User: The target is the XRE-family helix-turn-helix domain of a bacterial DNA-binding transcriptional regulator.

Target sequence: MEKEPVLKAFGQRVRELRKKRNMSQEQLADLAGVHRTYIGMIERAEKNITLCNIERIAKALEVNIKDLF

Starting nanobody, numbered sequentially: QVQLQESGGGLVQAGGSLRLSCAASGRTSIIVAMGWYRQAPGKEREFVATITFVGVTVYADSVKGRFTISRDNAKNTVYLQMNSLKPEDTAVYYCAAATFRLIGGEFILTGSSVYWGQGTQVTVSS

Modelled complex:
Amino acid sequence: MEKEPVLKAFGQRVRELRKKRNMSQEQLADLAGVHRTYIGMIERAEKNITLCNIERIAKALEVNIKDLF
Amino acid sequence: QVQLQESGGGLVQAGGSLRLSCAASGRTSIIVAMGWYRQAPGKEREFVATITFVGVTVYADSVKGRFTISRDNAKNTVYLQMNSLKPEDTAVYYCAAATFRLIGGEFILTGSSVYWGQGTQVTVSS
């Protein structure tokens, strides 16, 4: 298994919340202040993620960090 | 800082069901996901299922449709309902908890499970 399950769960949650807001991955990346490909990598569980970037994503999605876990 | 205690293992006939429980104690506020892994004799430990606090689930392909993970957040407990059991499900089942890791002064979600239970034996006879 090449991808950690908790990273898959996190990625699925980000995708779910992003789609509920009708945002593209690039739109979310722009709003969160991260590189344009970063959201796609997170949703595919391809990157370890800092708590700081989780906070940026949570803010952009207008949720609390706890809503991502 | 986190202790995990499994229960519910045992011997069951093929086609039967078992329900595993895992209670977390200690510093449970740092847990972001809990789940199950299993290890059969002579094999590597393999992923079974995980669940987050908000209820997002991930399953190994080999158990999809047969196993269901759930959680009781008030009790810091996760459950694994195992239906349609097969002899190849025979293994020691381990509860695991994932947390952020402190690396270079930053908290990072690496996905590695940090805490493990002692394991509970599940044996499925034909």

Reply: All structures and binding outcomes here are computed predictions, not laboratory measurements.

User: What happens with isoleucine in place of Phe100 and tyrosine in place of Gly111, both in the binder's CDR3?

Reply: Predicted affinity falls sharply. In the parent, Phe100 lies against the target's Leu51, Ile54 and Phe69, while Gly111 grazes its Glu4, Val6 and Leu7. Tyrosine may not fit there, but the mutant has no reliable pose, and neither substitution can be blamed separately.

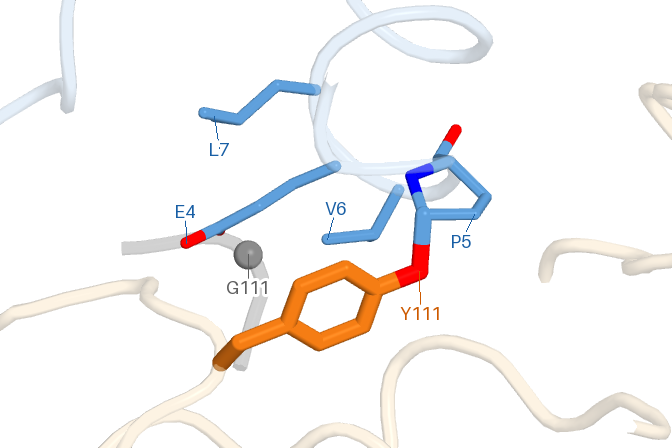
Tyrosine (orange) in place of Gly111 (gray), with target Glu4, Pro5, Val6 and Leu7 (blue). The close-ups each come from a single predicted structure, whose polar contacts are dashed; the text counts only contacts that most of the models share.

User: And tryptophan in place of Val58, with tyrosine in place of Glu106?

Reply: This mutant scores far below the parent and cannot be placed confidently. Val58 in CDR2 rests on target Lys8 and Ala9, whereas Glu106 in CDR3 only brushes target Thr50. Crowding by tryptophan is one plausible cause.

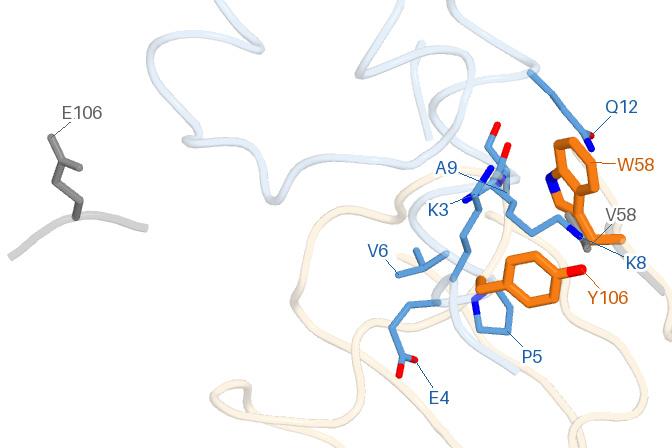
Tryptophan in place of Val58 and tyrosine in place of Glu106, overlaid on the parent's pose, with target Pro5, Lys8 and Ala9.

User: What about tyrosine in place of Val114 in CDR3?

Reply: Predicted binding is improved, making this the new parent. Valine has no lasting target contact, while tyrosine just reaches the target's Pro5 and Val6, perhaps covering more nonpolar surface. Binder Ala33 meanwhile eases away from that Val6.

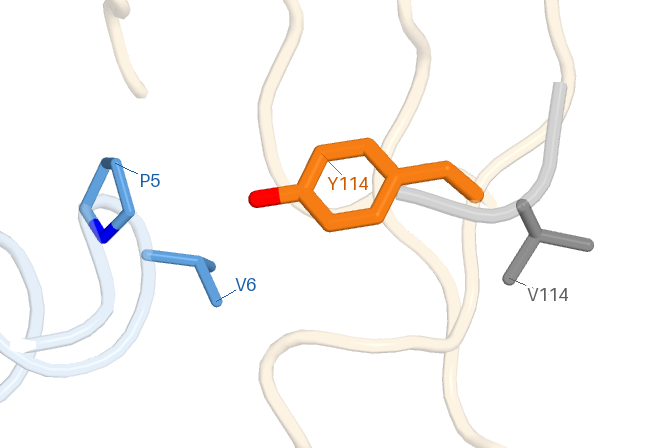
Tyrosine in place of Val114, with target Pro5 and Val6.

User: Isoleucine in place of Val32, plus threonine in place of Val58?

Reply: The pair is predicted to diminish binding greatly, leaving no dependable pose. Val32 in CDR1 normally meets target Phe69. Threonine keeps Val58's shape but adds a hydroxyl, which may be costly to bury against target Ala9.

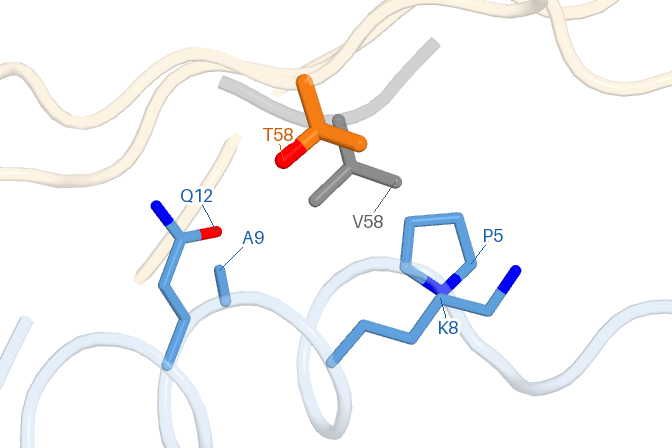
Threonine in place of Val58, with target Pro5, Lys8, Ala9 and Gln12.

User: How does aspartate fare in place of both Ala33 and Glu106?

Reply: Predicted affinity falls steeply, and the pose is uncertain. Ala33 in CDR1 skims target Val6, as Glu106 does target Thr50. A charge beside that nonpolar valine could be unfavorable, though its effect is not isolated.

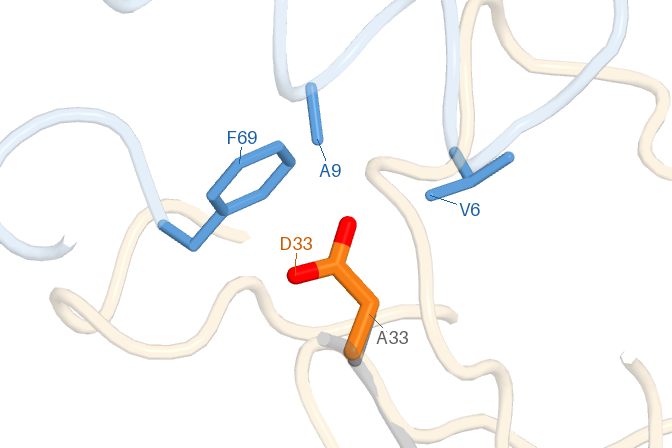
Aspartate in place of Ala33, overlaid on the parent's pose, with target Val6, Ala9 and Phe69.

User: Leucine in place of Phe107 and glycine in place of Ser113, in CDR3?

Reply: Predicted affinity rises, and both substitutions carry forward. Like phenylalanine, leucine sits against target Leu51 and shares a backbone hydrogen bond with it. Position 113 has no steady target contact either way, so the contacts leave the gain unexplained.

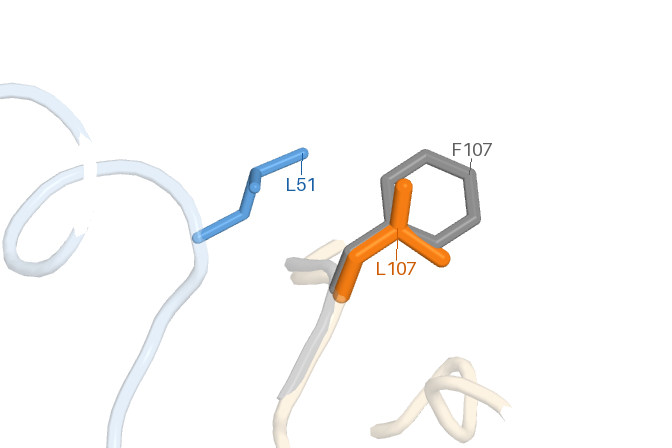
Leucine in place of Phe107, with target Leu51.

User: What does methionine do in place of Leu109?

Reply: Predicted binding is greatly reduced. This CDR3 leucine nestles among target Val6, Leu7, Phe10, Ile49 and Phe69, with a backbone hydrogen bond to Ile49. Methionine keeps all these contacts, so the difference may lie in how leucine's branched shape fills the hydrophobic pocket.

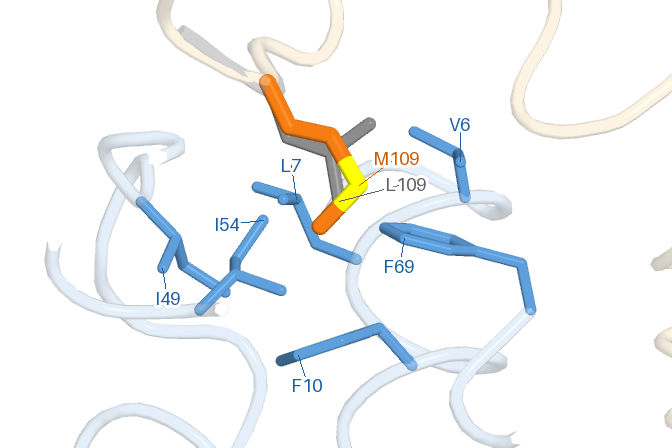
Methionine in place of Leu109, with target Val6, Leu7, Phe10, Ile49 and Phe69.

User: Aspartate in place of Thr52, with isoleucine in place of Leu109?

Reply: The mutant scores far below the parent, with no trustworthy pose. Thr52 in CDR2 leans on target Phe69, an unlikely partner for a carboxylate, and isoleucine branches earlier than the pocket's leucine. Either could be responsible.

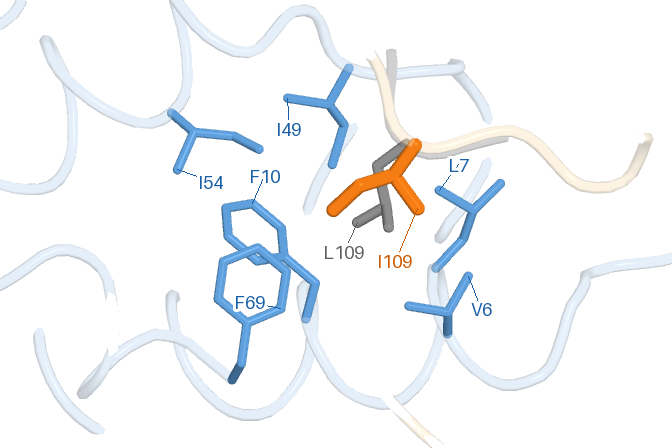
Isoleucine in place of Leu109, with target Val6, Leu7, Phe10, Ile49 and Phe69.

User: And isoleucine in place of Val32 alone?

Reply: Predicted binding is essentially unchanged, so the parent keeps valine. Both side chains contact target Phe69. This suggests that threonine at 58 drove the earlier pair's loss, although the parent has since changed.

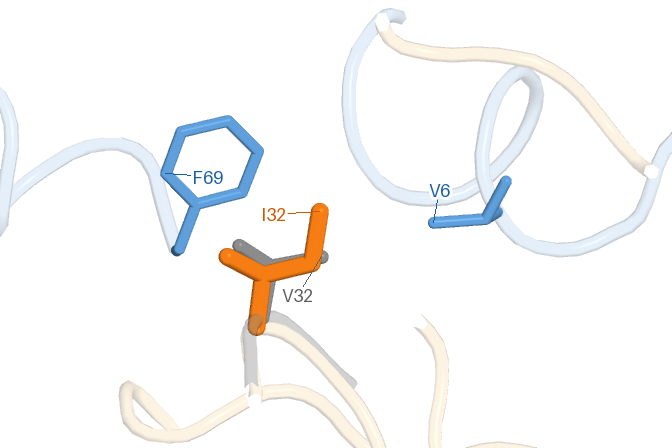
Isoleucine in place of Val32, with target Val6 and Phe69.

User: Tryptophan in place of the binder's Thr50, and valine in place of Leu109?

Reply: Predicted affinity falls a long way, and no convincing pose emerges. That CDR2 threonine sits against target Pro5, where tryptophan may be too bulky, while valine may underfill the pocket that Leu109 occupies.

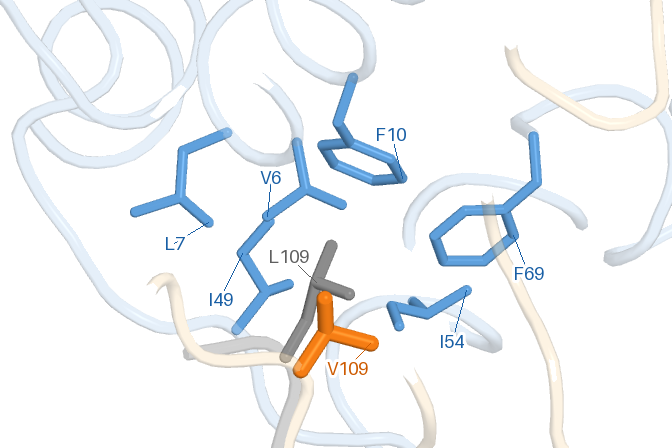
Valine in place of Leu109, with target Val6, Leu7, Phe10, Ile49 and Phe69.

User: What about isoleucine in place of Phe53, with tyrosine in place of Phe100?

Reply: Together they are predicted to diminish binding severely. Position 53 in CDR2 goes from grazing target Phe69 to resting against it and Lys66. Tyr100, however, loses phenylalanine's contacts with target Leu51, Ile54 and Phe69, possibly because its hydroxyl suits that nonpolar patch poorly.

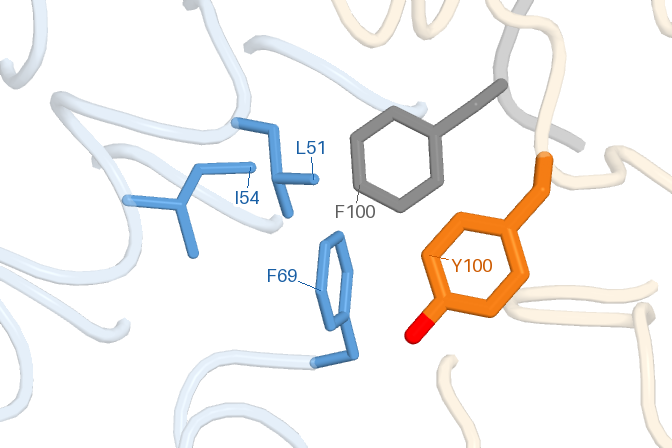
Tyrosine in place of Phe100, with target Leu51, Ile54 and Phe69.

User: Proline in place of Val56 in CDR2?

Reply: Predicted binding is much reduced. Valine spans target Ala9, Gln12 and Arg13, but proline retains only Arg13, perhaps because its ring constrains the backbone. Binder Ala33 regains contact with target Val6 without making up the loss.

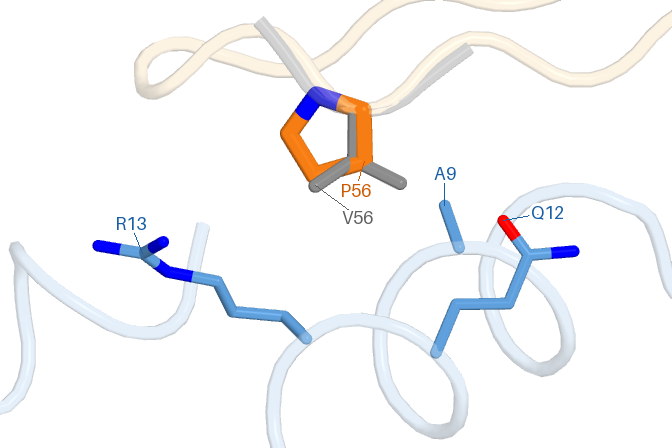
Proline in place of Val56, with target Ala9, Gln12 and Arg13.

User: Leucine in place of Val58, plus alanine in place of Gly111?

Reply: This scores far below the parent. Leu58 adds target Pro5 to its Lys8 and Ala9 contacts, and Ala111 presses on target Glu4, but Leu109 loses target Phe10. The added bulk may keep Leu109 from seating fully.

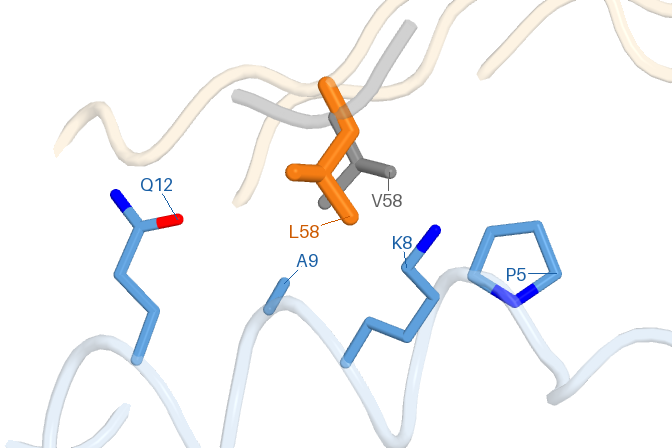
Leucine in place of Val58, with target Pro5, Lys8, Ala9 and Gln12.

User: How about isoleucine in place of Val54 in CDR2?

Reply: Predicted affinity falls sharply. Isoleucine keeps valine's contacts with target Arg13 and Phe69, including the backbone hydrogen bond to Phe69, but loses target Asp67. The site seems sensitive to even one extra carbon.

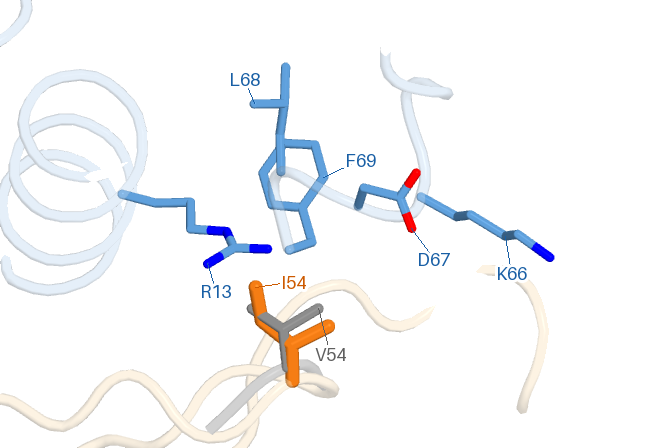
Isoleucine in place of Val54, with target Arg13, Asp67 and Phe69.

User: Arginine in place of Phe53, with leucine in place of Phe100?

Reply: The pair is predicted to boost binding, and this mutant becomes the parent. Arg53 only brushes target Phe69, as phenylalanine does, while Leu100 keeps target Leu51 but loses Ile54 and Phe69. These contacts do not explain the gain, and neither substitution earns separate credit.

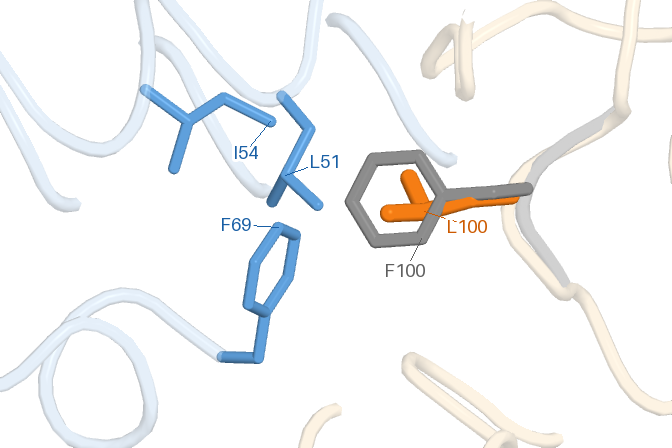
Leucine in place of Phe100, with target Leu51, Ile54 and Phe69.

User: And arginine in place of both Ile108 and Leu109?

Reply: Predicted binding is greatly reduced, and the pose shifts. Position 108 trades target Thr50 for a glancing touch on Asn48, and Arg109 leaves the pocket, probably because burying charge there is costly. Binder Leu107 slips from target Leu51 to Leu7, binder Ala98 loses target Val6, and binder Ile103 moves onto target Ile54 and Phe69.

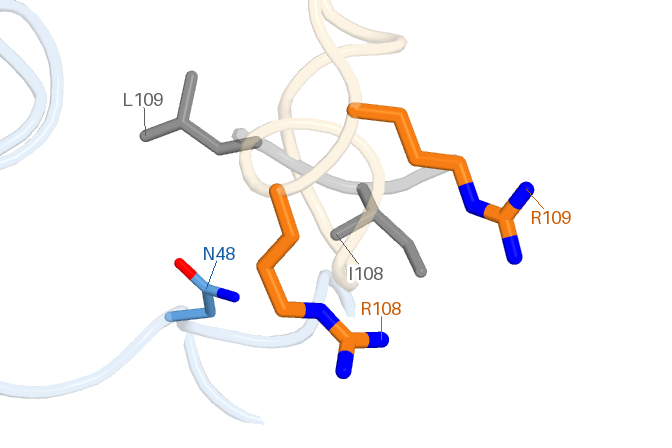
Arginine in place of Ile108 and Leu109, with the parent overlaid on the new pose and target Asn48 shown.

User: Glutamate in place of Val58, with serine in place of Thr110?

Reply: Predicted affinity falls steeply. Glu58 keeps valine's contacts and forms a salt bridge with target Lys8, and Ser110 in CDR3 still meets target Asn48, now joined by binder Ile108. Binder Arg53 and Tyr114 even gain hydrogen bonds to target Phe69 and Glu4, respectively. The contacts do not explain the loss, though stripping water from glutamate may cost more than the bridge returns.

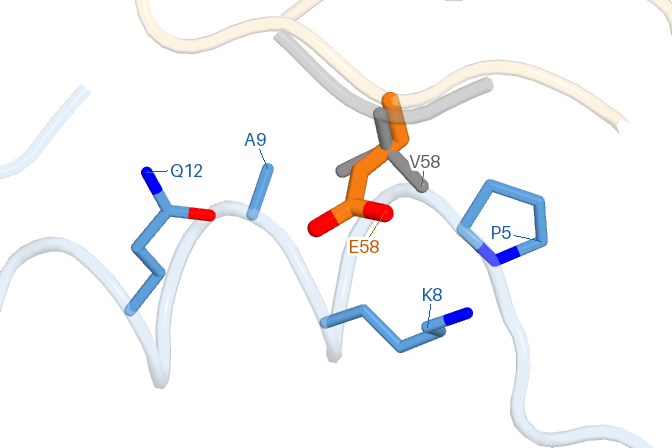
Glutamate in place of Val58, with target Pro5, Lys8, Ala9 and Gln12.

User: Which design is best overall?

Reply: The one carrying Arg53, Leu100, Leu107, Gly113 and Tyr114. Its predicted binding is far better than the start's, and its interface is modelled confidently.

Final sequence: QVQLQESGGGLVQAGGSLRLSCAASGRTSIIVAMGWYRQAPGKEREFVATITRVGVTVYADSVKGRFTISRDNAKNTVYLQMNSLKPEDTAVYYCAAATLRLIGGELILTGSGYYWGQGTQVTVSS

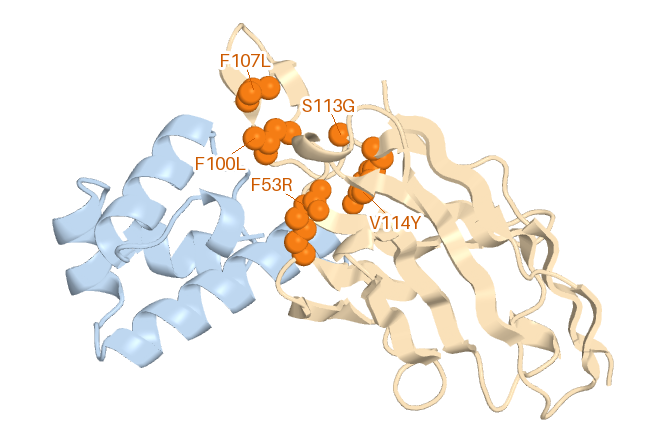
The final complex, with the target pale blue, the binder pale orange and side chains that differ from the start as orange spheres.

User: What does this target want from a binder?

Reply: The predictions favor closely fitted nonpolar side chains, supported by backbone hydrogen bonds from binder positions 54, 107 and 109 to target Phe69, Leu51 and Ile49, respectively. In CDR3, they favor leucine at 109 for the hydrophobic pocket, where even methionine does much worse. Leucines at 100 and 107 suit target Leu51, though each arrives with another substitution, and tyrosine at 114 helps at the rim. In CDR2, they favor compact valines at 54, 56 and 58 along the target's Lys8 to Arg13 stretch, while CDR1 position 32 accepts valine or isoleucine.

They disfavor isoleucine at 54 and proline at 56. Paired substitutions also argue, less directly, against bulk at binder positions 50, 58 and 111, polar groups at 58 and 100, and charge at 33, 52 and 109. Extra contacts, even a salt bridge, do not guarantee better predicted binding.